Nanobody mutations against a BON domain-containing protein

The target was a BON domain-containing protein from the Rhizobium/Agrobacterium group.

Target sequence: MLGFPAFTGHDEPGRQGHSDAATRASVESALHAAADIEAGEITVSISGSYVILEGFVRRRADVERAIEIAEGVVGRGYVRGRLLRR

Starting nanobody, numbered sequentially along the chain: QVQLVESGGGLVQAGGSLRLSCAASGRTSSINAMGWFRQAQGKEREFVATILLRVGITYYTNSVKGRFTISRDDATNTVYLQMNSLKPEDTAIYYCAAAERFLGGLFGGEGGYAYWGQGTQVTVSS

Backbone model:
Amino acid sequence: MLGFPAFTGHDEPGRQGHSDAATRASVESALHAAADIEAGEITVSISGSYVILEGFVRRRADVERAIEIAEGVVGRGYVRGRLLRR
Amino acid sequence: QVQLVESGGGLVQAGGSLRLSCAASGRTSSINAMGWFRQAQGKEREFVATILLRVGITYYTNSVKGRFTISRDDATNTVYLQMNSLKPEDTAIYYCAAAERFLGGLFGGEGGYAYWGQGTQVTVSS
């Protein structure tokens, strides 16, 4: 793995799915633990090597903050935000 | 390479307080979390607390919530564990640990932490 730990760690589908679930859970936990954003309308998913944040936030600053929090878990450059203000 | 050095351990009476420090040196820019684990004699090492360095979010094991506080000093790459209301059950070797990222792991799991200190003994007498 060039510069990254193996995202799956292994080549079996069931183990890869377990790894993705643990990664999603850690990001979800971090988002819900943050006192400065409301994360209830944010959906976290894994697509290849990336964590995808989708859904809605109240403020423009919350878009950037949610990405920052998720990057604090999985690393810079591994988060894609698809969040909208409403 | 990251090196972690713990300090602040010692002997304290039950109900007392102690502050542990962990200084990180080396290539510290790759670290996204620092935390503490502890190992009591005859037991497996267990998670105590961690802090996500860039965002300041903290996590604690249930048995220390309300008594222990993890904090950081970004200027010195140092993390602290303030331990109040100590109990004999808190007696253990306390290890500082650091993680680059949590891919496929959880904050309370040892496997997410790539760097470890040598530990500092905390002994709480009744």
């Amino acid at each position: 793995m060039l510069g990254f730990p193996a995202f799956t760690g292994h080549d079996e589908p069931g183990r890869q799915g377990h790894s993705d679930a643990a990664t999603r859970a850690s990001v979800e936990s971090a988002l819900h633990a943050a006192a400065d954003i409301e994360a209830g309308e944010i959906t976290v998913s894994i697509s290849g090597s990336y964590v995808i944040l989708e859904g809605f936030v109240r403020r423009r600053a919350d878009v950037e903050r949610a990405i920052e929090i998720a990057e604090g878990v999985v690393g810079r450059g591994y988060v894609r935000g698809r969040l909208l203000r409403r | 390479q990251v090196q972690l050095v713990e300090s602040g351990g010692g002997l304290v009476q039950a109900g007392g307080s102690l502050r542990l420090s962990c200084a990180a040196s080396g290539r510290t820019s790759s670290i996204n979390a620092m935390g503490w684990f502890r190992q009591a004699q005859g037991k497996e090492r267990e998670f105590v607390a961690t802090i996500l360095l860039r965002v300041g979010i903290t996590y604690y094991t249930n048995s220390v919530k309300g008594r222990f506080t993890i904090s950081r000093d970004d200027a010195t790459n140092t993390v602290y564990l303030q331990m109040n209301s100590l109990k004999p059950e808190d007696t253990a070797i306390y290890y500082c640990a650091a993680a680059e990222r949590f891919l496929g792991g959880l904050f309370g799991g040892e496997g997410g932490y790539a760097y470890w200190g040598q530990g500092t003994q905390v002994t709480v007498s009744s």

All structures and changes in binding described here were predicted by computation, and none was measured.

Round 1. L103I+L106T changed two leucines in the binder's CDR3: L103 lay against target F7 and V74, and L106 against target A22. The pair was predicted to improve binding and became the template, the design on which further mutations were made. I103 kept V74 but not F7, while T106 only grazed target S26. These sparser contacts did not explain the gain, and neither mutation could be credited alone.

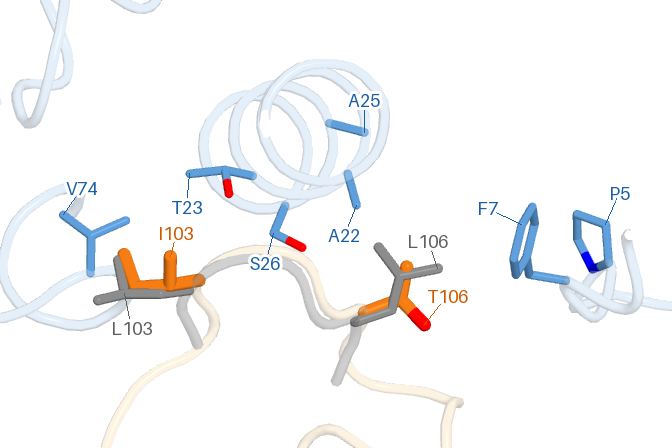
L103I+L106T with target F7, A22, S26 and V74, showing old side chains in gray, new ones in orange and target residues in blue. Throughout, dashed lines are the polar contacts of just the one model drawn; some don't hold up in repeat predictions, and the text doesn't count them.

Round 2. L52I altered a CDR2 leucine that lightly brushed target A30, G72 and V73. The result was a predicted loss, and the template was kept. The variant could not be placed reliably on the target. Isoleucine branches closer to the backbone than leucine does, so its shape may have fitted this spot less well.

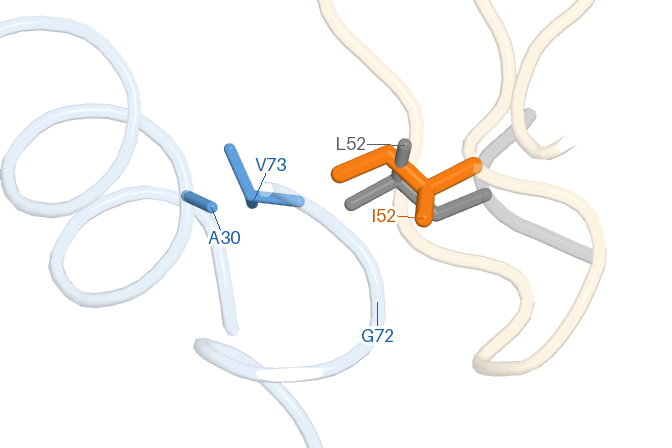
L52I beside target A30, G72 and V73.

Round 3. R101H+F102K replaced neighbors in CDR3. R101 had rested on target V74, G75 and Y78 and hydrogen-bonded to Y78, while F102 lay against target V73 and shared a backbone-to-backbone hydrogen bond with it. The variant underperformed badly in silico and was dropped. No dependable bound structure emerged. A charged lysine beside nonpolar V73 was a plausible cost, though its effect could not be separated from that of the histidine.

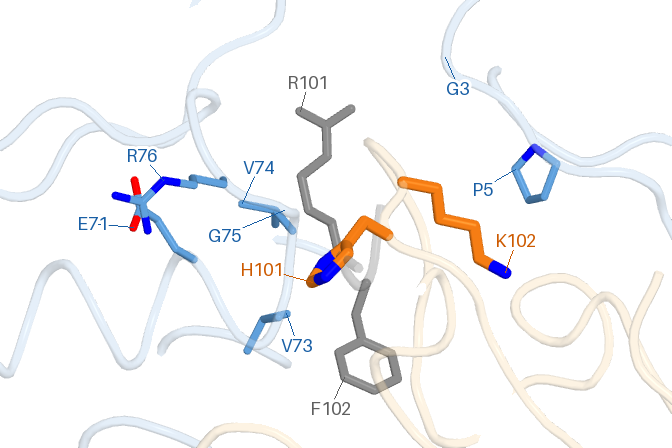
R101H+F102K with target E71, V73, V74, G75 and R76.

Round 4. R101W put a large aromatic side chain in place of the arginine that contacted target V74, G75 and Y78. It was predicted to strengthen binding greatly and was carried into the template. W101 covered target G72, V74 and G75, giving up the hydrogen bond to Y78. Elsewhere, binder I57 gained contact with target A30 and binder T106 with target A22, while binder V55 lost target I69. Glycines leave the backbone exposed at this helix end, and the flat indole ring probably covered that surface better than a flexible, charged arginine.

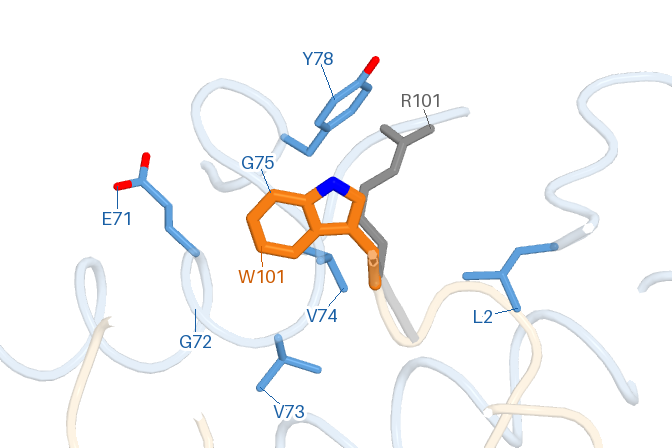
R101W with target G72, V74, G75 and Y78.

Round 5. F102Y added a hydroxyl to the binder ring that sat against target V73. A large predicted loss followed, so F102 stayed. The binding geometry was too uncertain to read contacts from. The ring tip may have lacked either room for the hydroxyl or a hydrogen-bond partner for it.

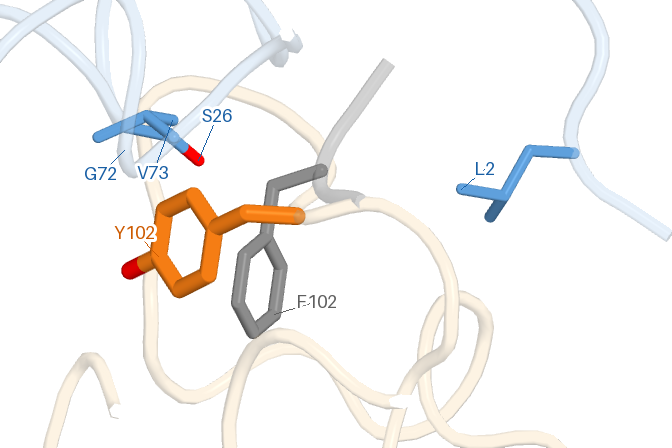
F102Y laid onto the template's pose, with target L2, S26, G72 and V73.

Round 6. F102N exchanged the same phenylalanine, with its side-chain and backbone contacts to target V73, for a small polar amide. This was predicted to impair binding severely and was not kept. Although no reliable complex was obtained, the likely cost was the loss of a broad nonpolar surface next to the valine.

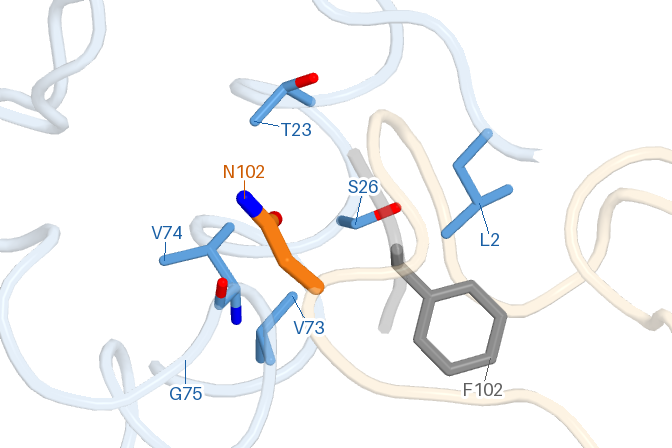
F102N overlaid on the template's pose, near target T23, S26, V73 and V74.

Round 7. F107L shortened a CDR3 side chain that had reached target S26, S29, A30 and V73. The variant outperformed the template in silico and replaced it. L107 no longer reached V73, but it kept S26, S29 and A30 and added a hydrogen bond from its backbone to S26. Binder V55 also regained target I69. The smaller hydrophobic residue may have let the loop settle more closely against the target helix.

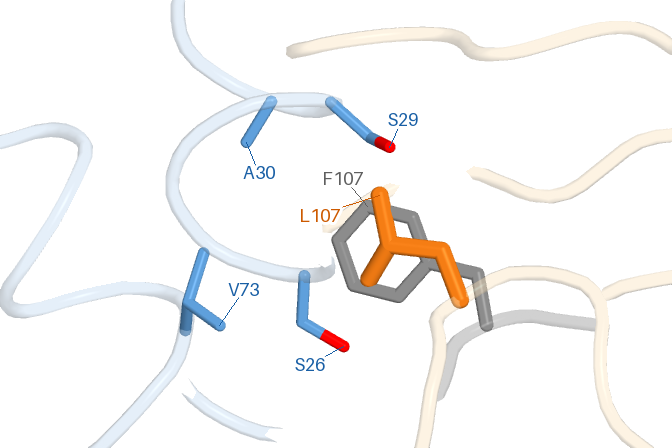
F107L with target S26, S29, A30 and V73.

Round 8. F102I placed a branched aliphatic residue where the binder's phenylalanine met target V73. Binding was predicted to weaken sharply, and the template stood. I102 retained the backbone hydrogen bond but lost the packing against V73, and binder W101 lost the contact it had by then made with that valine. Together with the tyrosine and asparagine results, this suggested that the position needed both the shape and the nonpolar character of a plain phenyl ring.

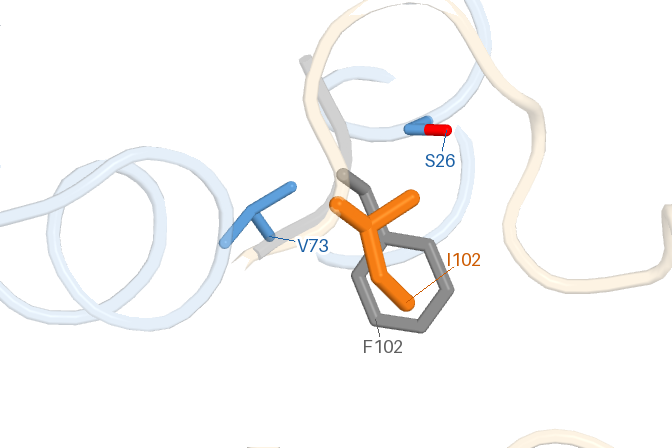
F102I beside target S26 and V73.

Round 9. L52I+L107Y combined mutations in CDR2 and CDR3. L52 had skimmed target A30 and V73, and L107 had lain on target S26, S29 and A30, with its backbone bonded to S26. The combination brought a large predicted loss and was discarded. Its position on the target was unresolved. L52I had already been unfavorable on an earlier template, and a bulky tyrosine may have added crowding where leucine had done better than phenylalanine.

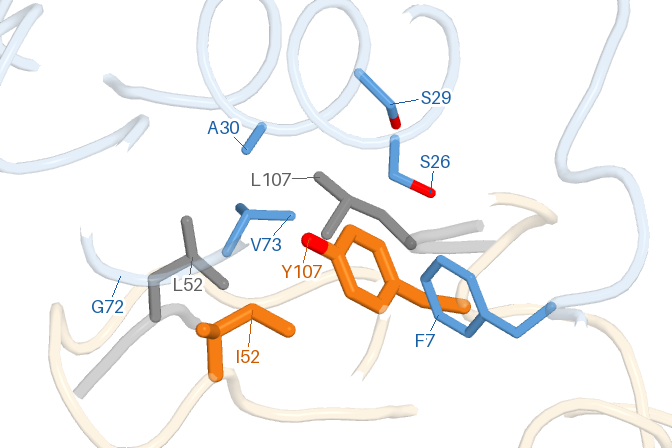
L52I+L107Y with target S26, S29, A30, G72 and V73.

Round 10. L52Y+W101L enlarged the binder leucine at the margin of target A30 and V73, and shrank the tryptophan that spanned target G72 through G75. The variant fell far short of the template in silico and was set aside, with no trustworthy bound arrangement. Leucine would be expected to cover less of the helix end than tryptophan, but the tyrosine could equally have been responsible.

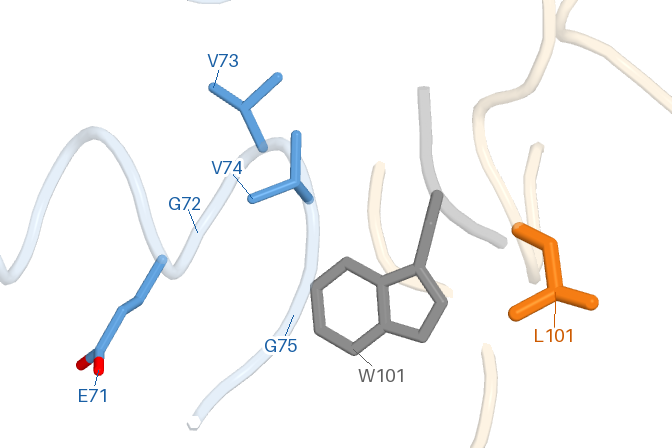
The W101L mutation laid onto the template's pose, with target E71 through G75.

Round 11. Y59R substituted arginine for the CDR2 tyrosine lying on target S29 and A33. It was predicted to impair binding strongly, so Y59 was retained. The arginine's contacts could not be assigned with confidence. Serine and alanine present a low, uncharged surface, which probably suited a flat ring better than a long, charged chain.

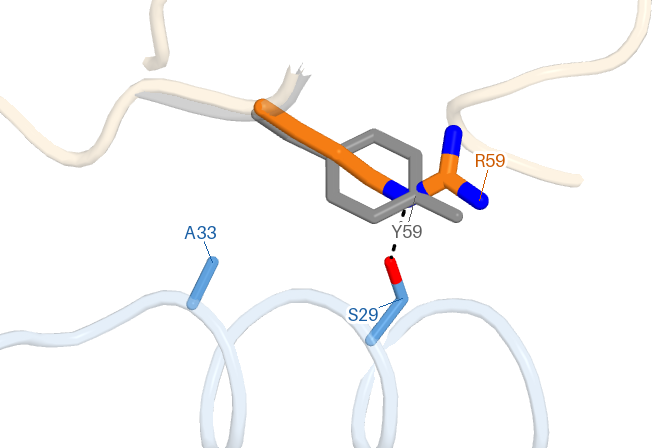
Y59R beside target S29 and A33.

Round 12. V55R+W101L changed CDR2 and CDR3 together. V55 had nestled against target E68, I69 and G72, with a backbone hydrogen bond to target R65, while W101 had covered target G72 through G75. The predicted loss was large, and neither mutation was kept. No clear binding mode was found. Arginine might have paired with E68, but it could also have been repelled by R65. Since W101L was again accompanied by another mutation, the cause remained open.

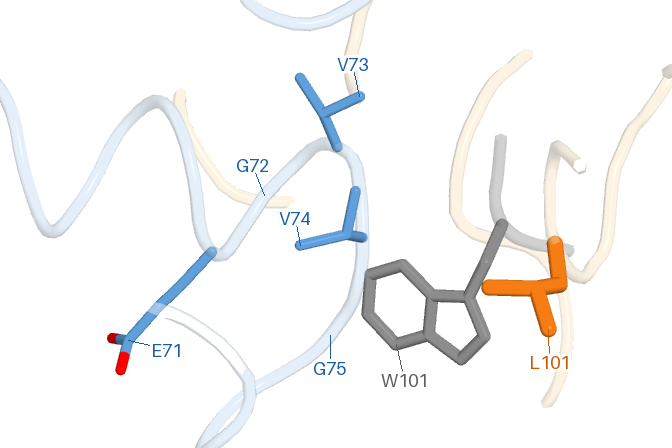
W101L from this pair, superimposed on the template's pose near target G72, V73, V74 and G75.

Round 13. Y59Q+T106S replaced the binder tyrosine on target S29 and A33 and removed a methyl group from the threonine on target A22. This variant underperformed by a wide margin in silico and was not adopted. Q59 still touched both partners and hydrogen-bonded to S29, but S106 made only glancing contact with target A22 and S26. Binder L107 also lost target S29 and A30. The new hydrogen bond apparently did not compensate for looser packing along the helix.

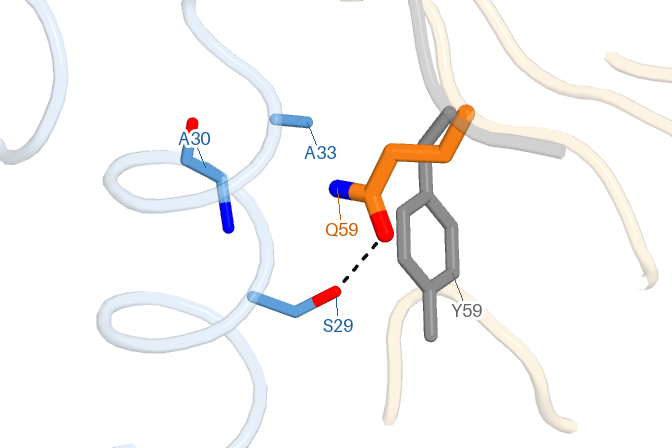
The Y59Q mutation with target S29, A30 and A33.

Round 14. Y59T+T106V returned to the same binder positions, putting a short side chain opposite target S29 and A33 and a fully nonpolar one opposite target A22. The pair was predicted to weaken binding greatly, leaving the template unchanged. V106 held on to A22, but T59 scarcely reached its partners, and binder L107 again lost target S29 and A30. That recurring loss suggested that Y59 helped to seat L107, although position 106 had changed both times too.

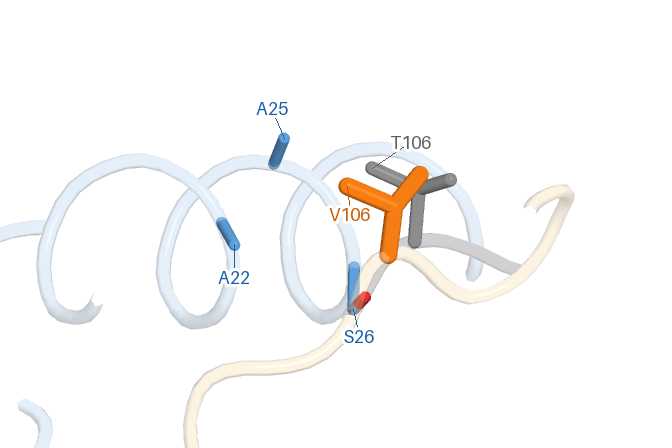
The T106V mutation with target A22, A25 and S26.

Round 15. T58S+Y59F trimmed a methyl from binder T58, which hardly met target A33, and the hydroxyl from Y59, which rested on target S29 and A33. The outcome was a large predicted loss, and the pair was rejected. F59 contacted target S29, A30 and A33, yet binder V55 lost target I69, binder I57 lost A30 and binder L107 lost S29. These small changes seemed to have shifted the wider interface, though either could have caused the shift.

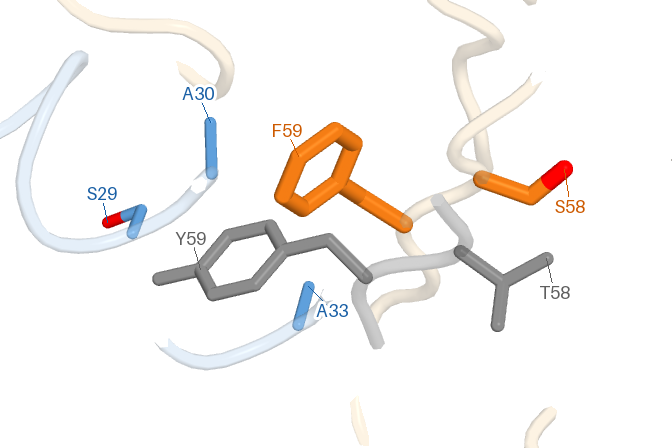
T58S+Y59F with target S29, A30 and A33.

Round 16. I57M swapped the CDR2 isoleucine that bridged target A30, A33, A34 and I69 for a longer, unbranched residue. Predicted binding was much weaker, so I57 remained. The modelled placement was uncertain. A compact, rigid isoleucine may have filled the space between the two target helices better than a flexible methionine.

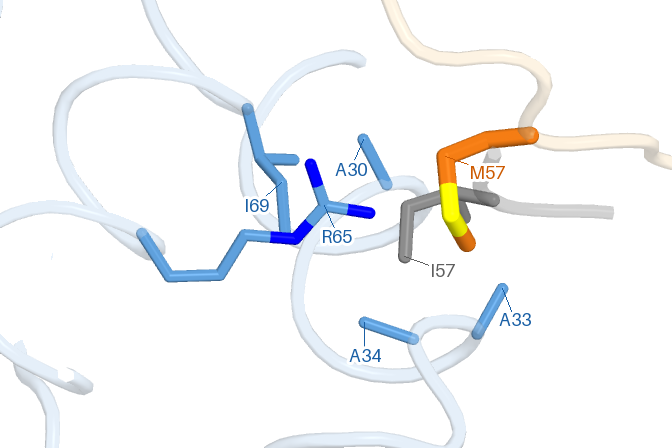
I57M among target A30, A33, A34, R65 and I69.

Round 17. I57L+Y59D moved the branch point of the binder residue on target A30, A33, A34 and I69, and introduced an acid in place of the ring on target S29 and A33. The variant heavily underperformed in silico and was abandoned without a credible bound structure. Burying aspartate against an uncharged patch was probably costly, while the leucine's share was unknown.

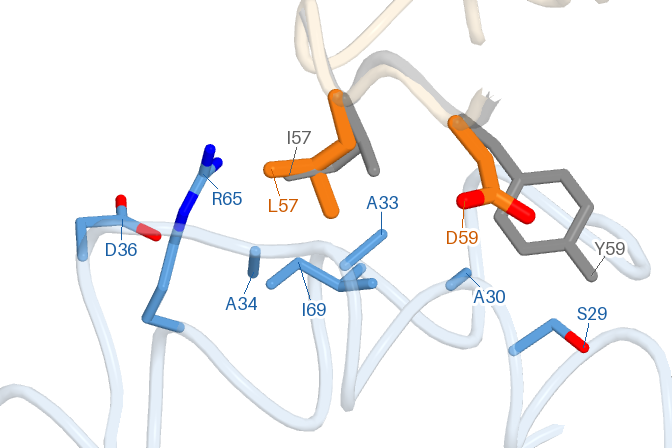
I57L+Y59D laid onto the template's pose, with target S29, A30, A33, A34 and I69.

Round 18. T58V replaced the hydroxyl of binder T58, only marginally in contact with target A33, with a methyl group. Predicted binding was essentially unchanged, and the template kept its threonine. V58 was just as peripheral, which likely explained why a side chain of similar shape but different polarity was tolerated.

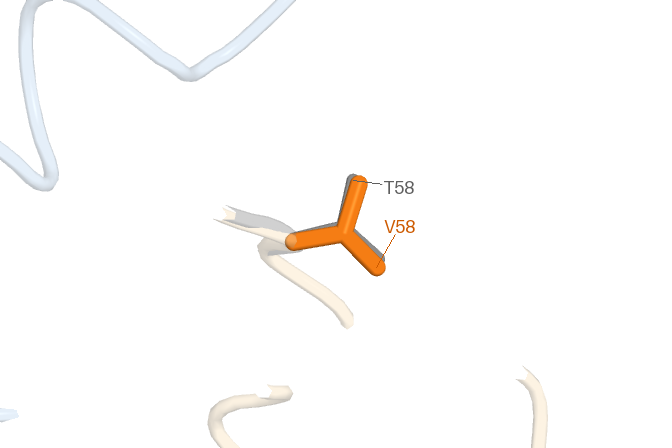
T58V, with no target residue near enough to be drawn.

Round 19. L52Y, this time alone, put an aromatic ring at the binder position that lightly touched target A30 and V73. It was predicted to impair binding severely and was not retained. The contacts could not be established, but with L52I also unfavorable, the site appeared to need leucine's particular shape. This mutation could therefore have accounted for the loss in round 10 without any contribution from W101L.

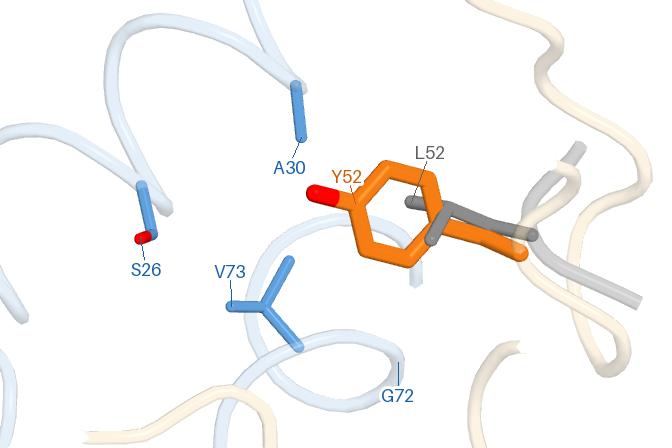
L52Y with target S26, A30, G72 and V73.

The best design overall was the template from round 7, carrying R101W+L103I+L106T+F107L. It far outperformed the starting nanobody in silico, and its interface was predicted with confidence.

Final sequence: QVQLVESGGGLVQAGGSLRLSCAASGRTSSINAMGWFRQAQGKEREFVATILLRVGITYYTNSVKGRFTISRDDATNTVYLQMNSLKPEDTAIYYCAAAEWFIGGTLGGEGGYAYWGQGTQVTVSS

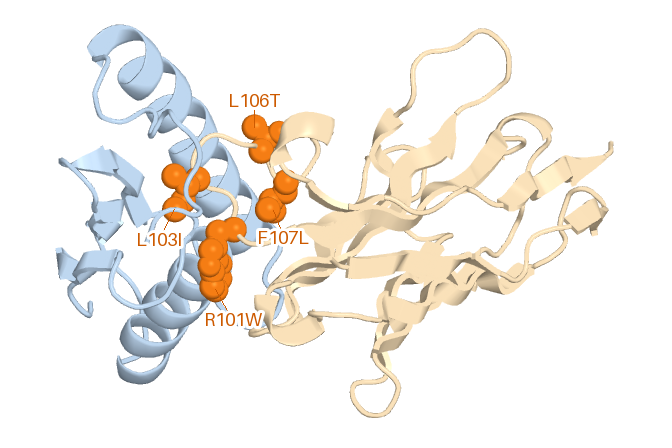
The whole final complex, with the target in pale blue, the binder in pale orange and the side chains that differ from the start as orange spheres.

The predictions favored a binder that laid closely fitted, mostly nonpolar side chains across two helical stretches of the target, A22 to A33 and R65 to V74. In CDR3, they preferred a broad tryptophan at 101 over target G72 through G75, phenylalanine at 102 against target V73, and leucine rather than phenylalanine at 107 on target S26, S29 and A30. Binder I103 on target V74 and binder T106 on target A22 were supported as a pair. The loop's backbone supplied the hydrogen bonds, from F102 to target V73, from G104 to target T23, and from G105 and L107 to target S26.

In CDR2, the predictions favored the starting residues: V55 against target E68, I69 and G72, a compact I57 between the helices, and Y59 on target S29 and A33. Every variant lacking Y59 fared much worse, although only arginine was tested there alone. Binder L52 was sensitive despite its slight contact, whereas T58 tolerated valine.

The changes to avoid, as far as predicted binding went, were those that brought charge onto the target's small, uncharged residues or altered the shape of a well-fitted side chain. That included mutations as conservative in appearance as L52I, I57M and F102Y.